# Mutating a nanobody against a DUF2063 protein

The surface covered by this nanobody centred on one strand and its preceding loop, with a helix and a second strand nearby. It belonged to a DUF2063 domain-containing protein from a Gammaproteobacteria bacterium.

Target: MSCWPRHGVRIAPPRRCCVPALPETQERFLAAVLGRDPGAAAPWPRRRLSVYRVNARENFAGALEAAFPLLHGLMGHDEFRSMSWAYQRACPSRSGNLFHCGERLPEFLTRHLAGTGDAPLAVVAEFEWLIQQVLVAADGSAVRLWQSSLPLFALWEQYQRSGLVARLAAPAAGQVESLLIRRAADGVELQRLTSAAGSES

Starting nanobody: QVQLVESGGGLVQAGGSLRLSCAASGSSFIPILMGWYRQAPGKQRDFLAVITNTGGTDYADSVKGRFTISRDNAKNTAYLQMNSLKVEDTAVYYCAAQENPRSPPLYWGQGTQVTVSS

Backbone model:
């Protein structure tokens, strides 16, 4: 069981951590996050978002920060670093391909934060991992629907615009946010669907 | 496991229409998202249209106004109505489905050939 300093919960190693990435997928990931488009998010009905920019660091924590910038901002640097160490010990990278190092992070956080006030952080990790998969898809086929009770579009949009991560607002009772996430030529696009008006019969 | 089967492809003259169908099967499966993609010879697979289980849609700019996606949840089937077809619409057309709102994998059909002759 690993120790995440801010929690009394010990973390058991998962049976499987990271799946090796394909070489071409890794090249696409690196191109996407190294600044092909620094992108100013525009206040459009369908928001267009810039590719995450990352320093090519050798360590696991740097790769995780690049893949999960909202989670990093919500936790703060010190807690994120402590979490990344616990995760790395539970799910060590099995290849030199750091693209996949975050694949098991949402599951790791779900298991260790369930039933706590920090459980929404696991949902944020799921959201960012889905964005990563859309961003690095080998073809134009990566369109995904995201749904949660958390107001993630506003959080993500402000981060893209300002580089700052706001506090995550509490979910409104009975509200479900639906986001269509698709690959664009210079990053990803997120489109908020009117889930309240489109309530299903 | 989800299985997707496309049908309705074939040969059609430019200016004509075709309707593609994609039947989804699998235990207790109603895909949260279904979509259509195409791949022309020598090109990458291109996004065309998606539809959610509640009827929300989105289209690639290249087909907006000519193609219409729809679905019938009772039959677990998505449709692509293609009008005003052009020779450049010639491709293999693939159906895709997302099972869960937070699951990354898409399930793919085997594809159906559409050929538009001048």

Every structure and binding effect here was computed, and however plausible, none was measured. Residues are numbered sequentially, without an antibody numbering scheme. Each variant mutated the best nanobody so far, called the baseline, and was compared with it.

## p.Thr52Ile and p.Arg102Tyr

Thr52 in CDR2 touched target Leu145, while Arg102 in CDR3 formed a salt bridge with target Glu126 and lay against target Trp146. Replacing both gave a far poorer predicted binder. No reliable pose emerged, and neither mutation could be singled out.

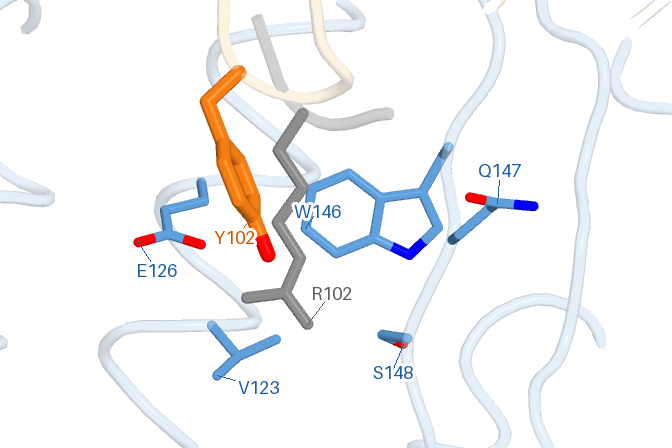
Position 102 in p.Arg102Tyr, with the old side chain gray, the new one orange, and target residues including Glu126 and Trp146 blue. Here and below, any dashes link polar atoms that lie close in one sampled model; some don't hold up in repeat predictions, and the text doesn't count them.

## p.Ile32Thr and p.Arg102Lys

Ile32 in CDR1, which rested on target Leu145, became threonine, and the salt-bridging Arg102 became lysine. The modelled interaction got much weaker, and the placement became uncertain. Keeping a positive charge was not enough in this pair.

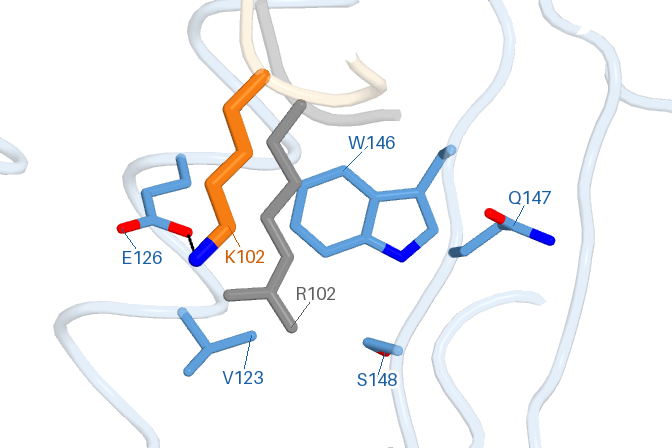
The p.Arg102Lys site near target Glu126 and Trp146.

## p.Arg102Ser

Serine alone replaced the arginine touching target Glu126 and Trp146. This was predicted to destabilize the complex severely, leaving no dependable pose. The starting loop probably relied on arginine's reach, charge or both.

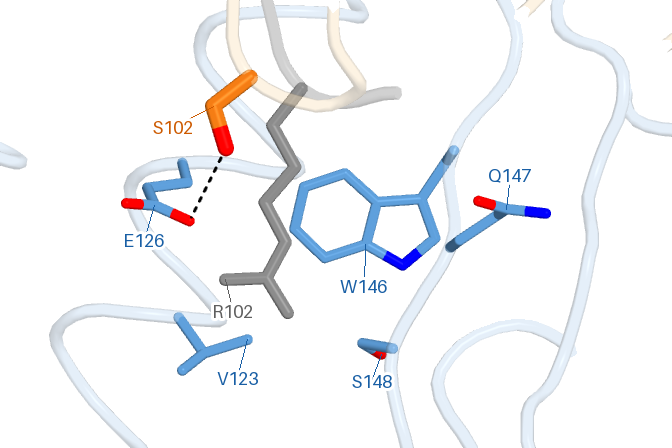
Target Glu126, Trp146 and Gln147 around p.Arg102Ser.

## p.Leu33Ile and p.Leu106Ile

Leu33 in CDR1 contacted target Val143 and Arg144, and Leu106 in CDR3 also met Arg144. With two isoleucines, the nanobody was a much poorer predicted binder and had no settled position. Branching closer to the backbone may have spoiled the fit at either site.

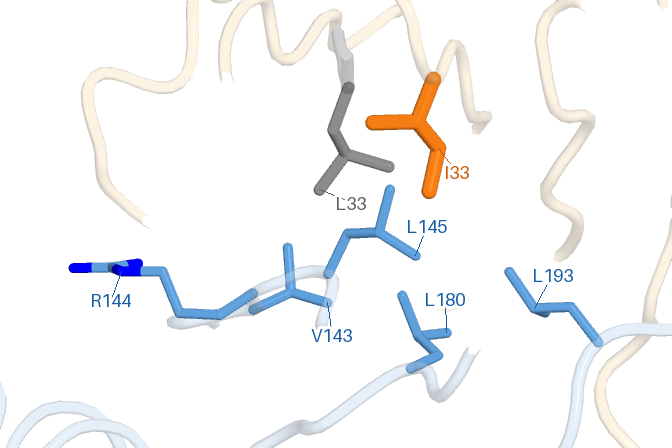
The p.Leu33Ile site beside target Val143, Arg144 and Leu145.

## p.Val50Arg and p.Arg102Lys

Arginine replaced CDR2's Val50, which sat against target Val143, and lysine replaced Arg102, the partner of target Glu126. The modelled interaction weakened sharply, with no trustworthy pose. A long, charged side chain may suit the greasy valine contact badly, though its effect was not isolated.

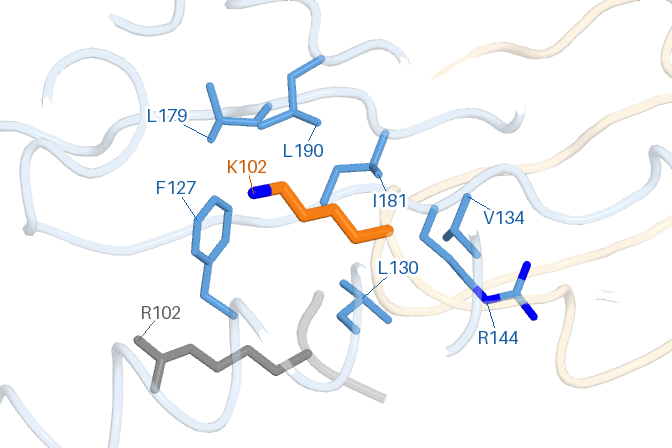
The p.Arg102Lys variant laid onto the earlier pose, with target Phe127, Leu130 and Arg144.

## p.Ile32Lys and p.Leu33Phe

These CDR1 neighbours covered target Val143, Arg144 and Leu145. Introducing lysine and phenylalanine was predicted to destabilize the complex greatly. The binding geometry was unresolved, so added charge and added bulk both remained possible causes.

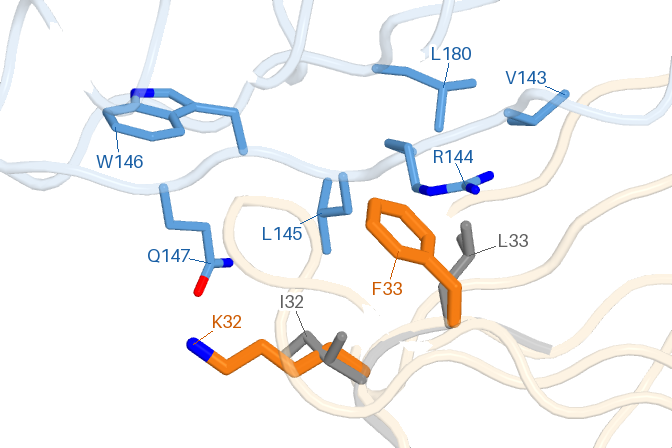
Mutations p.Ile32Lys and p.Leu33Phe superimposed on the earlier pose, near target Val143 to Gln147.

## p.Arg102Leu

Leucine took the place of the arginine contacting target Glu126 and Trp146. The result was a far poorer predicted binder that could not be placed reliably. Hydrophobic bulk apparently could not substitute for arginine in this loop.

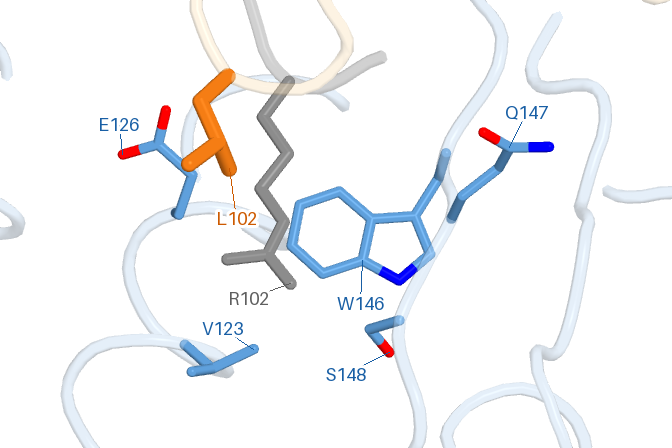
The p.Arg102Leu site with target Val123, Glu126 and Trp146.

## p.Asp58Tyr

Asp58 in CDR2 touched target Leu180 and made a salt bridge with target Arg182. With tyrosine there, the modelled interaction got stronger, and this variant became the baseline.

Tyr58 lay against target Leu180, Arg182 and Gln191 and hydrogen-bonded to Arg182. Its broad ring and polar tip probably suited this mixed surface better than a short acid. The pose also shifted: framework Tyr37 gained a contact with target Ala142 and a hydrogen bond to the target's Val143 backbone. Pro101 left target Gln147, and Arg102 moved from target Trp146 to lie against Glu126.

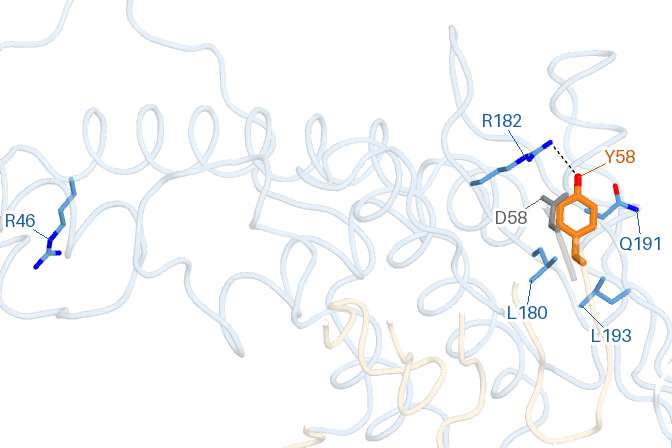
Target Leu180, Arg182 and Gln191 around p.Asp58Tyr.

## p.Arg102Thr and p.Pro105Gly

Arg102 still paired with target Glu126, whereas Pro105 in CDR3 had no steady target contact. Mutating both made a much poorer predicted binder. Thr102 touched Glu126 without a salt bridge, Gly105 grazed target Arg144, and Tyr37 lost its new contacts. The missing charge and a looser loop may both have contributed.

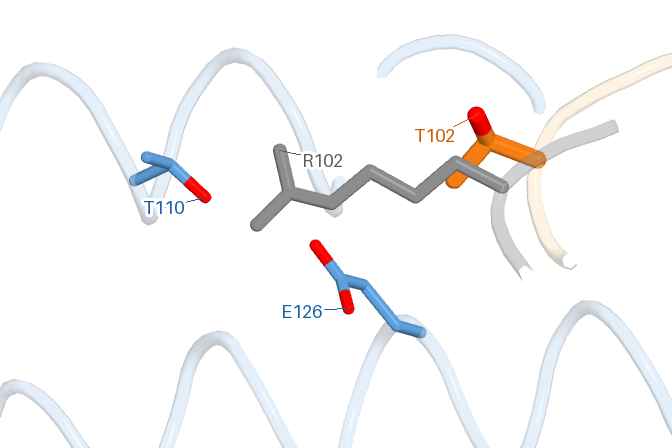
The p.Arg102Thr site with target Thr110 and Glu126.

## p.Pro105Gly

This time only Pro105, which lacked a lasting target contact, changed. The modelled interaction got weaker, though by less than with the pair. Gly105 brushed target Arg144, and Tyr37 traded its target Ala142 and Val143 contacts for Ser141, which framework Trp108 also reached. Proline's rigidity may have helped position this version of the loop.

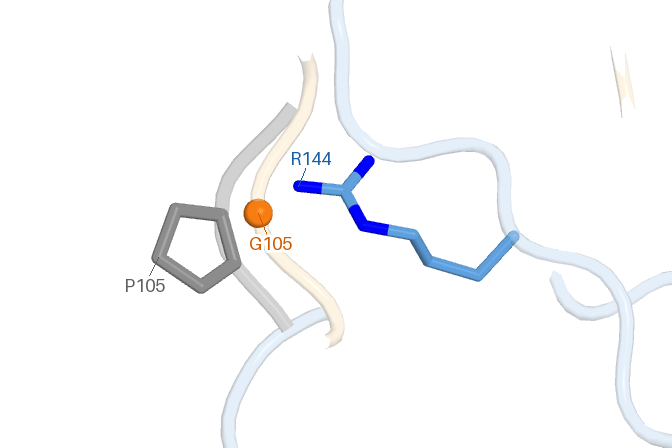
Target Arg144 beside p.Pro105Gly.

## p.Ile32His and p.Leu33Thr

In the baseline, both residues met target Leu145, and Leu33 also touched target Arg144. Histidine and threonine were predicted to destabilize the complex markedly, and no credible pose remained. More polar side chains plausibly covered the leucine less well.

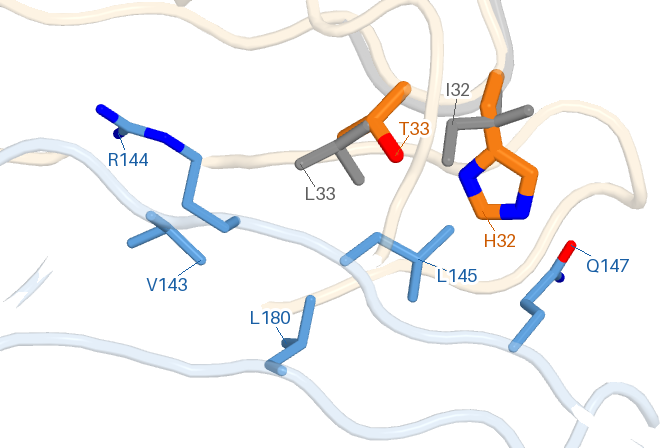
Mutations p.Ile32His and p.Leu33Thr laid onto the earlier pose, near target Arg144 and Leu145.

## p.Tyr58Asp and p.Arg102Thr

Tyr58, spanning target Leu180, Arg182 and Gln191, reverted to aspartate, while threonine replaced the arginine paired with target Glu126. The modelled interaction became far weaker, with no clear placement. In effect this was the starting design with Thr102, again suggesting that the original loop depended on arginine.

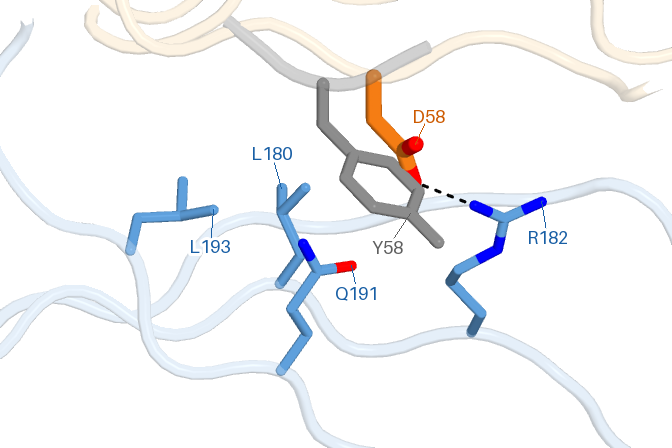
The p.Tyr58Asp site with target Leu180, Arg182 and Gln191.

## p.Arg102Tyr

Tyrosine alone replaced Arg102, which lay along target Glu126 in a salt bridge. This was a far poorer predicted binder. The ring still touched Glu126, but Tyr37 lost target Ala142. In this setting, contact apparently could not make up for the missing charge.

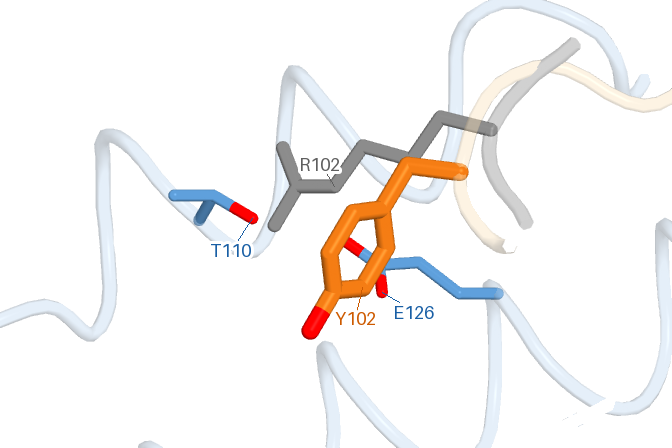
Target Thr110 and Glu126 near p.Arg102Tyr.

## p.Asn100Ser and p.Pro101Asn

In CDR3, Asn100 had no consistent target partner, and Pro101 now rested on target Trp146. Together the mutations were predicted to stabilize the complex, and both entered the baseline.

Asn101 kept the Trp146 contact and hydrogen-bonded to the target's Gln147 backbone, while Ser100 made no steady contact. Asn53 in CDR2 also bonded to Gln147, and framework Phe47 reached target Ser141. The added hydrogen bonds offered a likely explanation, although neither mutation was tested alone.

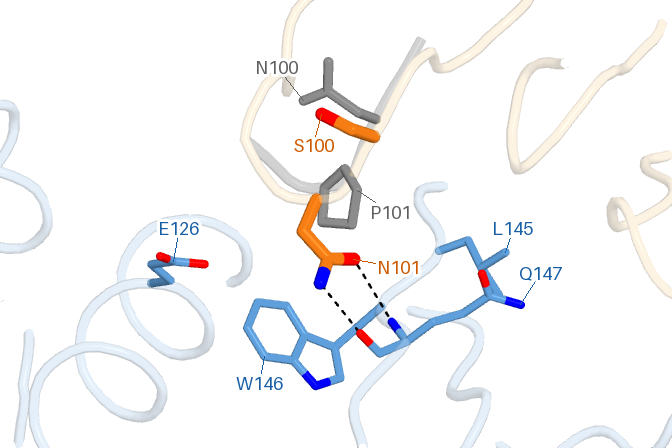
Mutations p.Asn100Ser and p.Pro101Asn near target Trp146 and Gln147.

## p.Ile32Leu and p.Arg102Leu

Leucines replaced Ile32, on target Leu145, and Arg102, paired with target Glu126. The modelled interaction got much weaker, and the pose was uncertain. Leu102 had already fared badly alone, so this said little about Leu32.

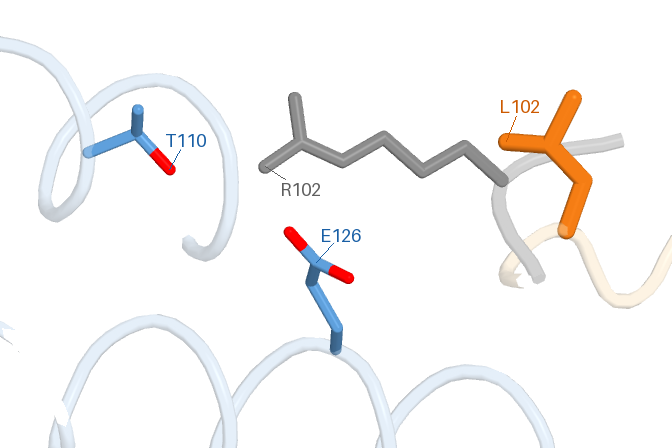
The p.Arg102Leu variant superimposed on the earlier pose, with target Thr110 and Glu126.

## p.Asn53Tyr and p.Thr54Leu

Asn53 hydrogen-bonded to target Gln147, and its CDR2 neighbour Thr54 only skimmed target Ser195. The bulkier pair made a far poorer predicted binder, without a convincing pose. Crowding or loss of the hydrogen bond could have been responsible.

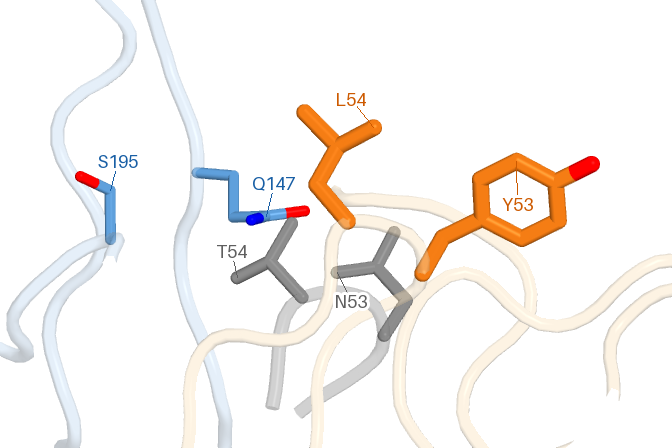
Mutations p.Asn53Tyr and p.Thr54Leu with target Gln147 and Ser195.

## p.Arg102Thr and p.Pro105Gly with Ser100 and Asn101

Arg102 still held its salt bridge to target Glu126, and Pro105 now grazed target Arg144. In this loop, threonine and glycine made a better predicted binder, which became the baseline.

Thr102 touched Glu126, and Gly105 brushed target Gln133 and Arg144. In CDR3, Gln98 and the Ser103 backbone each gained a hydrogen bond to Arg144. The same pair had been strongly unfavorable before Ser100 and Asn101 arrived. Those neighbours may have let the loop settle differently, with new hydrogen bonds offsetting the salt bridge.

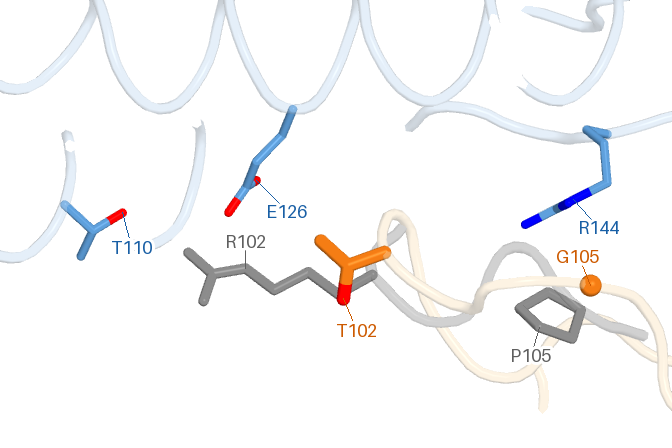
Mutations p.Arg102Thr and p.Pro105Gly with target Glu126 and Arg144.

## p.Tyr58Thr and p.Gly105Phe

Tyr58 covered target Leu180, Arg182 and Gln191, while Gly105 lightly touched target Gln133 and Arg144. With threonine and phenylalanine, the modelled interaction got weaker. Thr58 reached only Leu180, Phe105 merely grazed Arg144, and Gln98 lost its hydrogen bond to that arginine. Reduced coverage, a less accommodating loop or both could explain the decline.

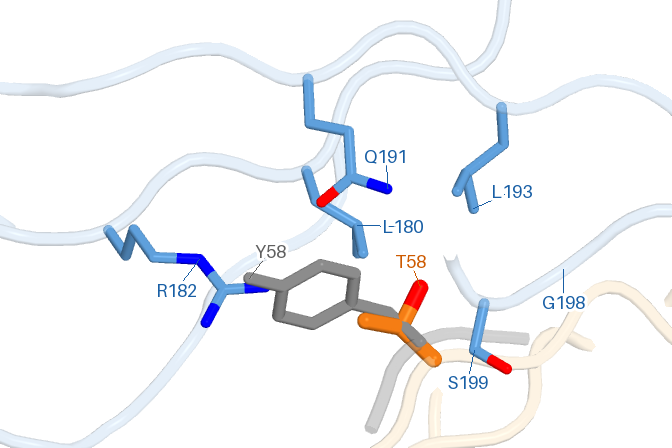
The p.Tyr58Thr site with target Leu180, Arg182 and Gln191.

## What this target wants from a binder

The best design carried p.Asp58Tyr, p.Asn100Ser, p.Pro101Asn, p.Arg102Thr and p.Pro105Gly. It was a far better predicted binder than the start, with a confidently modelled interface.

Final nanobody: QVQLVESGGGLVQAGGSLRLSCAASGSSFIPILMGWYRQAPGKQRDFLAVITNTGGTYYADSVKGRFTISRDNAKNTAYLQMNSLKVEDTAVYYCAAQESNTSPGLYWGQGTQVTVSS

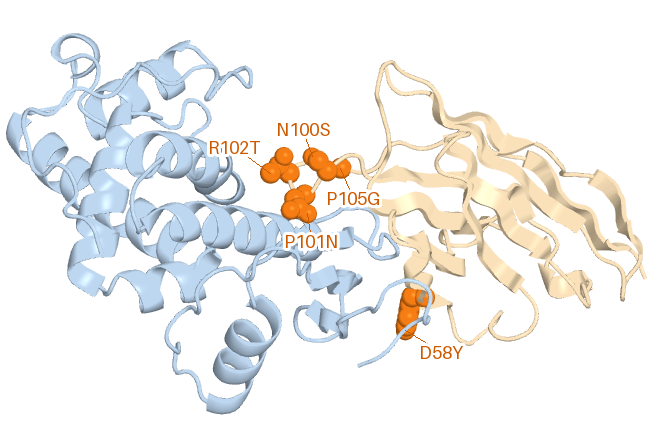
The final complex, with the target pale blue, the nanobody pale orange and side chains differing from the start as orange spheres.

The predictions favored hydrophobic cover for target Val143 and Leu145, supplied mainly by the nanobody's Ile32, Leu33, Phe47 and Val50. Around it, they favored hydrogen-bonding partners: Tyr37, Gln98 and Asn101 for the target strand's backbone, Gln98 and the Ser103 backbone for target Arg144, and Asn53 for target Gln147. Framework Arg45 added a salt bridge to target Asp139. At position 58, an aromatic ring with a polar tip best suited target Leu180, Arg182 and Gln191.

Opposite target Glu126, the predictions favored arginine at 102 until Ser100 and Asn101 were present, when threonine with Gly105 did better. They argued against removing that arginine from the original loop, or shrinking Tyr58. Variants altering positions 32, 33, 50 or 52 to 54 all fared badly too, though always as double mutations, so those individual preferences remained uncertain.